Target, DUF1653 domain-containing protein from Parabacteroides goldsteinii: MKHTKEQIEEIRNLLLERELADRVLSSTKTKGKYYLVLNVARDTLNPKGERSIIYIALFGNYDIWVMPEDVFYGSRKVDGINYPMFDYAIEDDEAMDAILSWYDYNKERNNLGDNDDNLKQSW

Starting nanobody (VHH), numbered sequentially along the chain: EVQLVESGGGLVQAGGSLRLFCAASGFTVSDYSIAWLRQAPGKRREWVALITSSGNTFYADSVKDRFTISRDNAKNTVSLQMNSLKPEDTAIYFCARDPPVPGALWGQGTQVTVSS

Predicted starting complex, target first:
Amino acid sequence: MKHTKEQIEEIRNLLLERELADRVLSSTKTKGKYYLVLNVARDTLNPKGERSIIYIALFGNYDIWVMPEDVFYGSRKVDGINYPMFDYAIEDDEAMDAILSWYDYNKERNNLGDNDDNLKQSW
Amino acid sequence: EVQLVESGGGLVQAGGSLRLFCAASGFTVSDYSIAWLRQAPGKRREWVALITSSGNTFYADSVKDRFTISRDNAKNTVSLQMNSLKPEDTAIYFCARDPPVPGALWGQGTQVTVSS
């Protein structure tokens, strides 16, 4: 992990206080892969149809992805056992570290100083 | 004005049933995901059940087969039927519009107490 225990607890507590905990996800398919829900979107060609969840990978190039809402909340079957597509990861220190790394990446790219107010504003 | 109002909470004996209602105003419930969440004293708020805009339903493992979420588009309400209630189900129950998404709308909550 790249961040201190104190930084990890600070961001976790901030997310909990802002009621953002449910946005932090881990993949049930790929160990150590974390994601953050950004928003939900409608399709202009089917505005009353199924919506899509917009989320960001907290690793690699920080790609933004879309997934149909029913797939996002649904399950997959492996060897007769149902698994959710994602687990909630607010209690996972590696997920918190990944969020902080994403903040650091944006700070370096945008030439922003290290500031507690900037971190809080990101959420 | 856009709001959600919960009702139907109360005191019930273990093994009993209760039906919660979530009334929406200022928007159409079938255009969004509507969820029920609950918060027990000293615990983090946890999701319970969700109905998507498509009408598909999803449940937490702890309530699966005991709770049923449904939507009444004519009344613009979402309800949660809770059967086989346990003391562990004691909590404040909230309905929410799109809870994992920025700008989620929350009701004020309704207390459910299950006596042993």

All structures and binding effects described here are computed, not measured.

## Mutant 1: Val101→Tyr

With Val101→Tyr in CDR3, the binder outperforms the starting design in silico. Valine lies against target Asn39 and Val40. Tyrosine keeps the Val40 contact, reaches target Val37 and Ile53, and hydrogen bonds to target Glu69 and Tyr73, while binder Pro102 picks up Asn39. The site appears to suit a large ring that covers nonpolar side chains and ends in a polar group. This mutant becomes the template, the best design so far and the basis for further mutations.

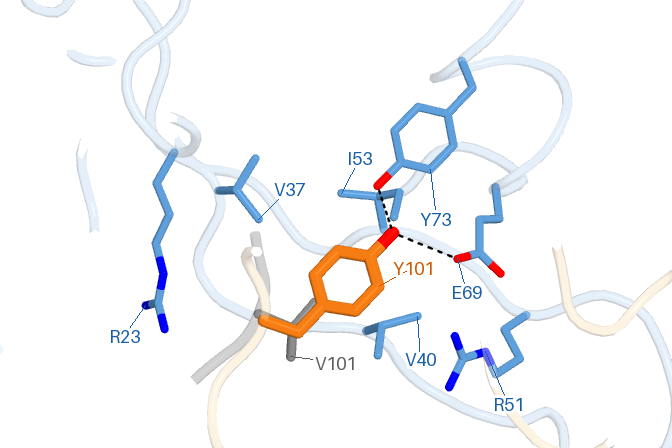
Val101→Tyr, with the old side chain in gray, the new one in orange, and target residues including Val37, Val40, Ile53, Glu69 and Tyr73 in blue. The close-ups each come from a single predicted structure, whose polar contacts are dashed; the text counts only contacts that most of the models share.

## Mutant 2: Leu50→Phe

The CDR2 mutant Leu50→Phe is predicted to bind more weakly than the template. Both side chains rest against target Tyr73, so the aromatic ring finds no new partner. The contacts do not explain the loss, and Leu50 stays.

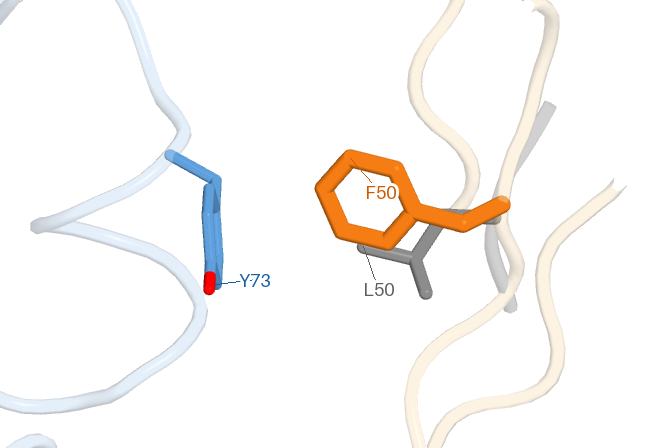
Leu50→Phe beside target Tyr73.

## Mutant 3: Ser33→Met + Pro100→Val

Ser33→Met + Pro100→Val outperforms the template in silico by a wide margin. In CDR1, binder position 33 trades hydrogen bonds to target Arg51 and Glu69 for packing against target Tyr73. In CDR3, Val100 preserves proline's backbone hydrogen bond to target Arg23 and adds packing against target Asp22, Arg23 and Val37. Binder Thr52 also settles against target Asp70. Broader packing plausibly accounts for the gain, although neither mutation can be credited alone. Both enter the template.

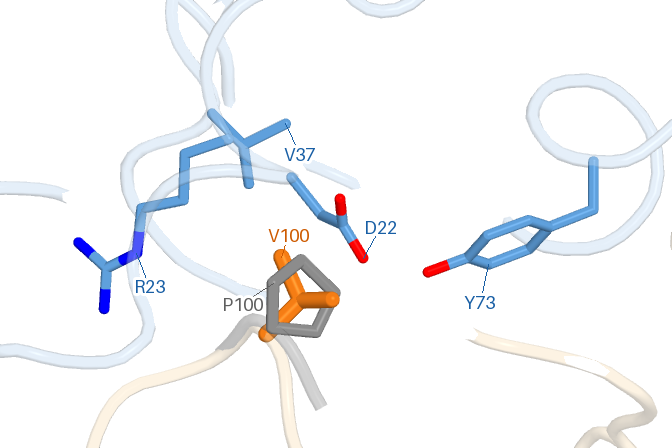
Pro100→Val with target Asp22, Arg23, Val37 and Tyr73.

## Mutant 4: Asp98→Glu

Predicted binding is much weaker after Asp98→Glu in CDR3. Either acid forms a salt bridge with target Arg51, and here glutamate also avoids the like charge of target Glu69. Elsewhere, binder Tyr101 gains packing against target Tyr73, but binder Asp31 loses its salt bridge to target Lys48 and binder Thr52 its packing against target Asp70. The longer side chain may preserve its own pairing at the expense of neighboring loops. The template keeps Asp98.

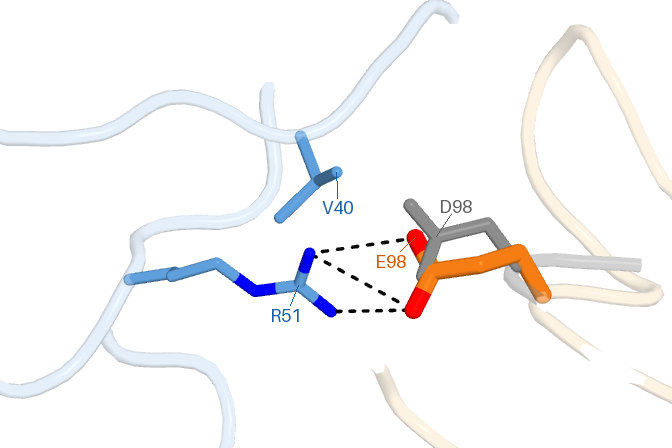
Asp98→Glu near target Val40 and Arg51.

## Mutant 5: Met33→Ser + Tyr101→Val

The double reversion Met33→Ser + Tyr101→Val greatly underperforms the template in silico. Binder Ser33 recovers its hydrogen bonds to target Arg51 and Glu69 but leaves target Tyr73. Binder Val101 returns to target Asn39 and Val40, giving up tyrosine's hydrogen bonds and its reach to target Val37 and Ile53. Although binder Pro102 gains target Leu38, binder Val100 loses its hold on target Arg23, which suggests that its seating depends on the surrounding residues. Neither reversion is kept.

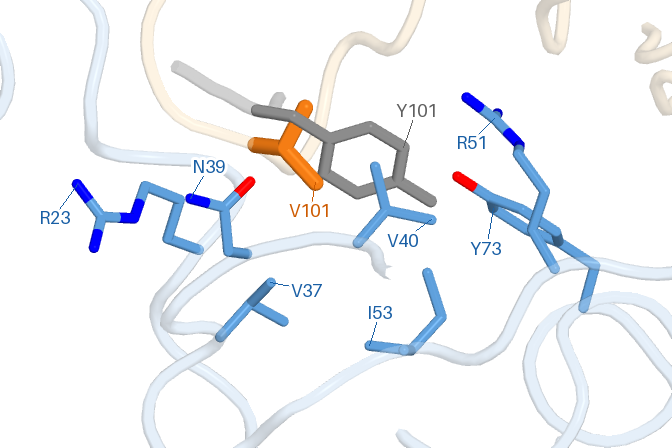
Tyr101→Val among target residues including Arg23, Val37, Asn39, Val40 and Ile53.

## Mutant 6: Phe58→Leu

Phe58→Leu in CDR2 yields a nanobody predicted to bind far more weakly. The phenylalanine ring spans target Asp70, Tyr73 and Gly74, at the end of a helix, whereas leucine meets only Tyr73. Binder Thr52 also loses its packing against Asp70. Hydrophobicity alone seems insufficient here, probably because a branched side chain cannot cover the same surface as a flat ring. Phe58 is retained.

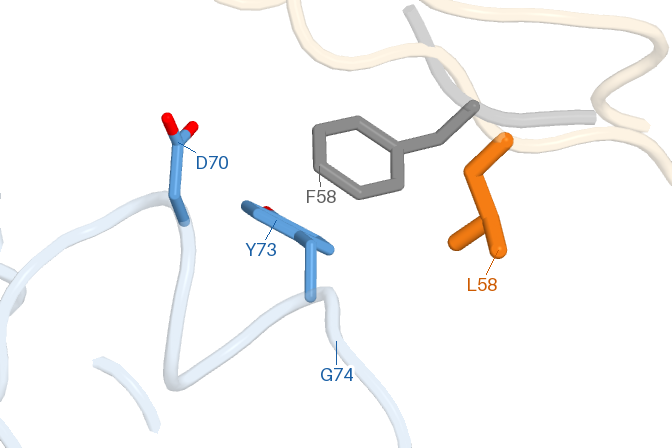
Phe58→Leu facing target Asp70, Tyr73 and Gly74.

## Mutant 7: Tyr32→Glu + Phe58→Leu

In silico, Tyr32→Glu + Phe58→Leu falls far below the template. Binder Tyr32 only grazes target Arg42 and Arg51, while binder Phe58 covers target Asp70, Tyr73 and Gly74. The mutant cannot be placed reliably on the target, so its contacts are unknown. Phe58→Leu is already costly alone, and adding an acid near the arginines does not rescue it. Both mutations are dropped.

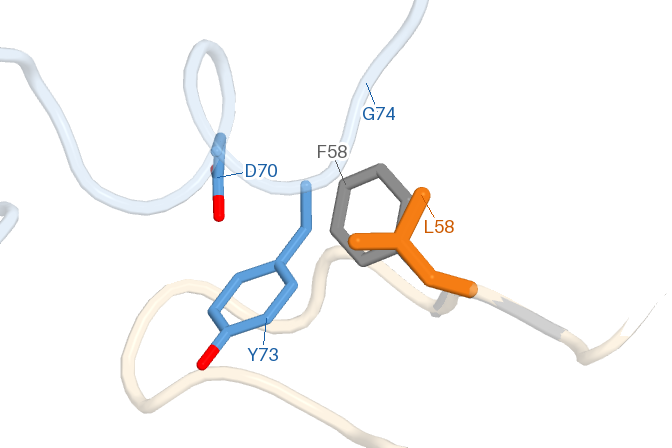
Phe58→Leu superimposed on the template's pose, with target Asp70, Tyr73 and Gly74.

## Mutant 8: Tyr101→Leu

The Tyr101→Leu mutant underperforms heavily in silico. Like valine, leucine contacts target Asn39 and Val40, misses target Val37 and Ile53, and cannot make the side-chain hydrogen bonds to target Glu69 and Tyr73. Binder Val100 also parts from Val37, and a new hydrogen bond from binder Ser53 to Glu69 does not compensate. Aliphatic bulk apparently cannot replace the reach and hydroxyl of tyrosine, which stays in the template.

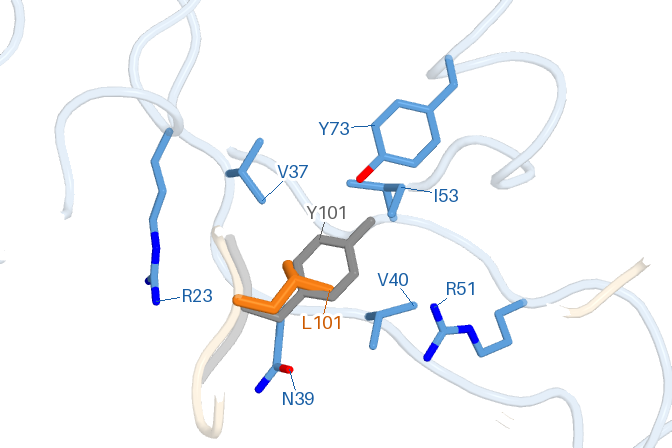
Tyr101→Leu with target residues including Val37, Asn39, Val40, Ile53 and Tyr73.

## Mutant 9: Ser54→Asn + Asp98→His

Much weaker binding is predicted for Ser54→Asn + Asp98→His. In the template, binder Ser54 hydrogen bonds to target Asp70 and binder Asp98 pairs with target Arg51. Histidine lacks the negative charge needed for that salt bridge, a plausible source of the loss. However, no dependable model of the complex emerges, and the effects of the mutations cannot be separated. The template is unchanged.

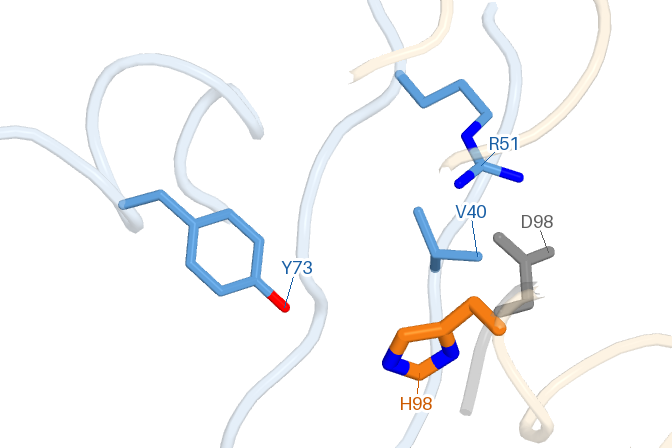
Asp98→His overlaid on the template's pose, with target Val40, Arg51 and Tyr73.

## Mutant 10: Val100→Glu

With Val100→Glu, the binder is predicted to bind far more weakly. Glutamate still touches target Asp22 and gains packing and hydrogen bonds with target Tyr73 and Tyr88. It loses valine's contacts with target Arg23 and Val37, including the backbone hydrogen bond to Arg23, and brings a negative charge close to Asp22. Repulsion and the lost contacts probably outweigh the new interactions, and Val100 is kept.

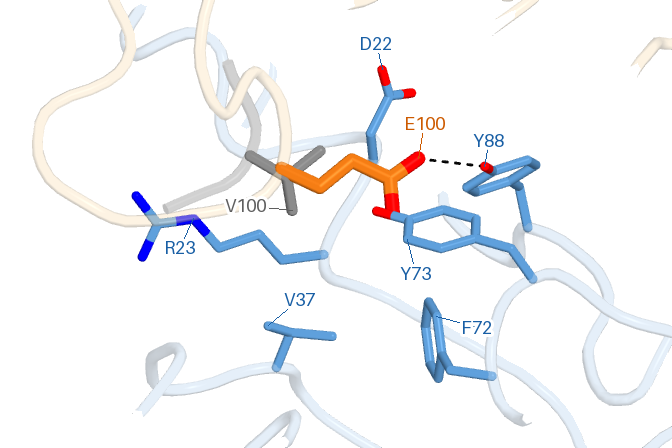
Val100→Glu amid target Asp22, Arg23, Val37, Phe72, Tyr73 and Tyr88.

## Mutant 11: Tyr101→Arg

Tyr101→Arg underperforms the template in silico. Arginine touches target Val40 and hydrogen bonds to target Asn39, but forfeits tyrosine's other contacts and sits near the positive charge of target Arg51. Binder Val100 loses target Arg23, while binder Trp47 gains packing against target Tyr73 and binder Ser53 a hydrogen bond to target Glu69. As with valine and leucine, the failure to engage target Val37, Ile53 and Glu69 from this position may matter, here compounded by repulsion. Tyr101 remains.

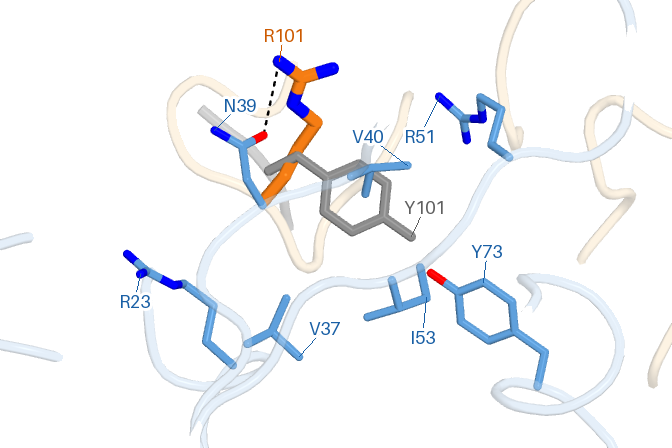
Tyr101→Arg with target residues including Val37, Asn39, Val40, Arg51 and Ile53.

## Mutant 12: Asp31→Pro

In CDR1, Asp31→Pro weakens predicted binding. The backbone hydrogen bond to target Arg42 survives, but the salt bridge to target Lys48 disappears. Binder Ser53 gains packing against target Arg51 and a hydrogen bond to target Glu69 without making up the difference. The acid therefore seems useful beside this basic target loop, although proline's rigidity could also contribute. The template retains Asp31.

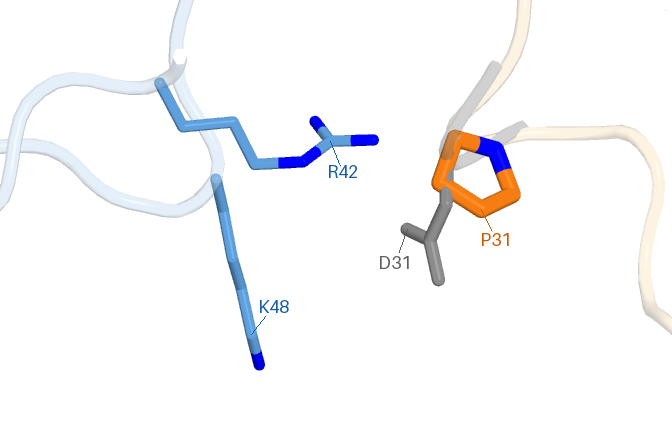
Asp31→Pro next to target Arg42 and Lys48.

## Mutant 13: Thr52→Asn + Ser53→Thr

The CDR2 pair Thr52→Asn + Ser53→Thr underperforms sharply in silico. Binder Thr52 lies against target Glu69 and Asp70 and hydrogen bonds to the latter, whereas binder Ser53 only brushes target Gly49, Arg51 and Glu69. The mutant's position on the target is too uncertain to assign contacts. Disturbing the more engaged Thr52 is a reasonable explanation, but this pair does not isolate it. Neither mutation is carried forward.

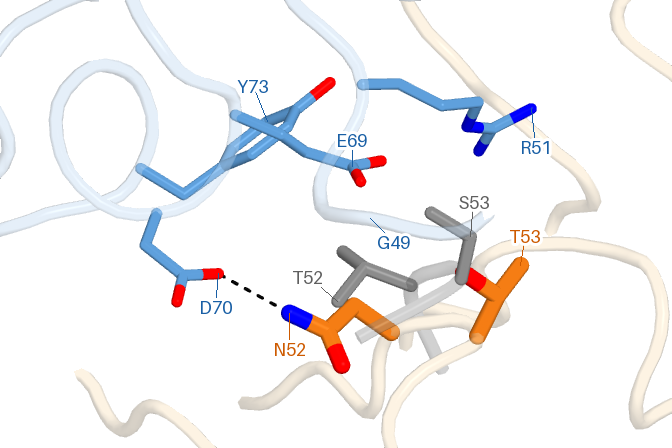
Thr52→Asn + Ser53→Thr with target Gly49, Arg51, Glu69, Asp70 and Tyr73.

## Mutant 14: Pro99→Tyr

The CDR3 mutant Pro99→Tyr is predicted to bind more tightly than the template. Proline makes only glancing contact with target Glu19, whereas tyrosine lies against target Asp22 and hydrogen bonds to it. Binder Ser54 also gains contact with target Glu50. These additions appear to outweigh the loss of binder Thr52's packing against target Asp70 and of binder Tyr101's hydrogen bond to target Tyr73. Tyr99 joins the template.

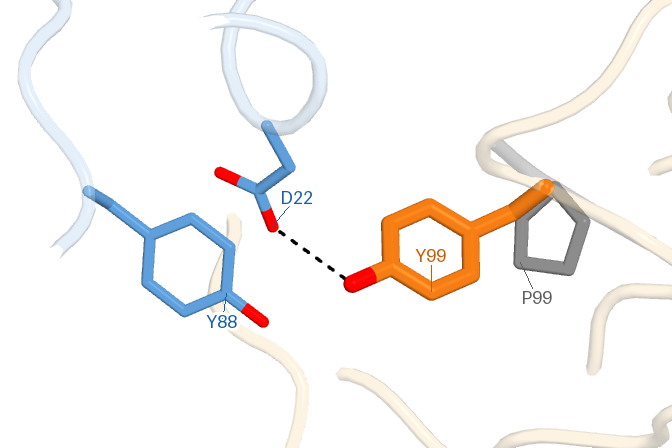
Pro99→Tyr beside target Asp22 and Tyr88.

## Mutant 15: Phe58→Tyr + Asp98→Glu

Against the updated template, Phe58→Tyr + Asp98→Glu greatly underperforms in silico. Binder Tyr58 keeps the ring's contacts with target Asp70, Tyr73 and Gly74 and adds hydrogen bonds to Asp70. Binder Glu98 still pairs with target Arg51 but now approaches the like charge of target Glu69. Binder Tyr101 regains its hydrogen bond to Tyr73, and binder Ser54 loses target Glu50. Since Asp98→Glu alone is very costly in mutant 4, it may be responsible, leaving the merit of Tyr58 unresolved. Both mutations are set aside.

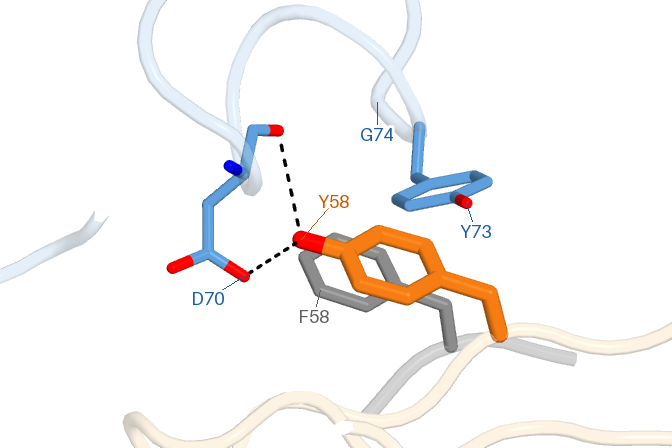
Phe58→Tyr facing target Asp70, Tyr73 and Gly74.

## Mutant 16: Met33→Val + Leu50→Tyr

Met33→Val + Leu50→Tyr gives far weaker predicted binding. In this template, binder Met33 makes only light contact with target Arg51, Glu69 and Tyr73, and binder Leu50 rests against Tyr73. No trustworthy arrangement is obtained for the mutant. Together with Leu50→Phe, the result hints that aromatic rings fit poorly at position 50, though Val33 may share the blame. Neither mutation is adopted.

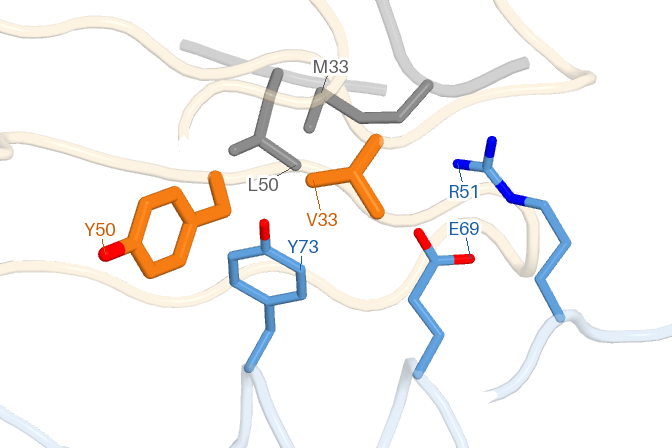
Met33→Val + Leu50→Tyr near target Arg51, Glu69 and Tyr73.

## Mutant 17: Thr52→His

Thr52→His underperforms in silico by a large margin. Threonine fits against target Glu69 and hydrogen bonds to target Asp70, while the histidine mutant cannot be modelled on the target with confidence. A ring may be too bulky against this helix, consistent with the result for the pair containing the somewhat larger asparagine. Thr52 stays.

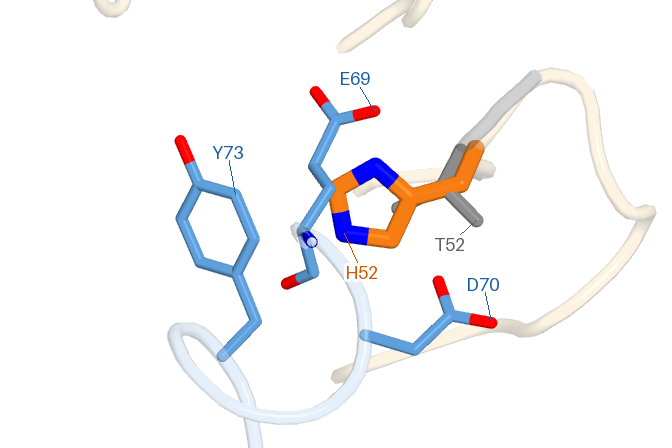
Thr52→His superimposed on the template's pose, with target Glu69, Asp70 and Tyr73.

## Final design and target preferences

The best design carries Ser33→Met + Pro99→Tyr + Pro100→Val + Val101→Tyr. It far outperforms the starting nanobody in silico, and its interface is predicted with confidence.

Final sequence: EVQLVESGGGLVQAGGSLRLFCAASGFTVSDYMIAWLRQAPGKRREWVALITSSGNTFYADSVKDRFTISRDNAKNTVSLQMNSLKPEDTAIYFCARDYVYPGALWGQGTQVTVSS

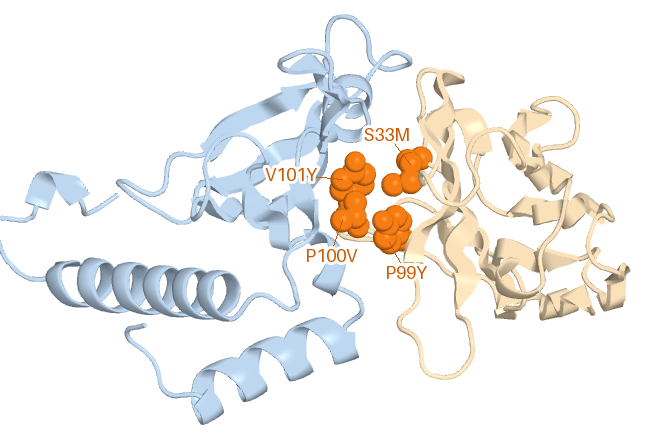
The whole final complex, with the target in pale blue, the binder in pale orange and the side chains that differ from the start as orange spheres.

The predictions favor a CDR3 that combines packing with well-placed polar groups. At binder position 101, tyrosine covers target Val37, Asn39, Val40 and Ile53 and hydrogen bonds to Glu69. An uncharged valine at 100 fits against target Asp22 and Arg23, tyrosine at 99 hydrogen bonds to Asp22, and the short acid at 98 pairs with target Arg51.

Along the target stretch from Glu69 to Gly74, the favored binder residues are a small hydroxyl-bearing threonine at 52, an aliphatic leucine at 50 and a flat phenylalanine ring at 58. Binder Ser54 and Asn56 add hydrogen bonds to target Asp70, while binder Met33 is supported only in combination with other mutations. An acid at binder position 31 complements target Lys48. Binder framework residues Arg44, Arg45 and Trp47 meet target Asp22, Glu19 and Tyr88, respectively, but their importance is untested.

The predictions disfavor valine, leucine or arginine at binder position 101, glutamate at 98 or 100, leucine at 58, proline at 31, and rings at 50 or 52. They also suggest that a new hydrogen bond is poor compensation when it comes with lost packing or a nearby like charge.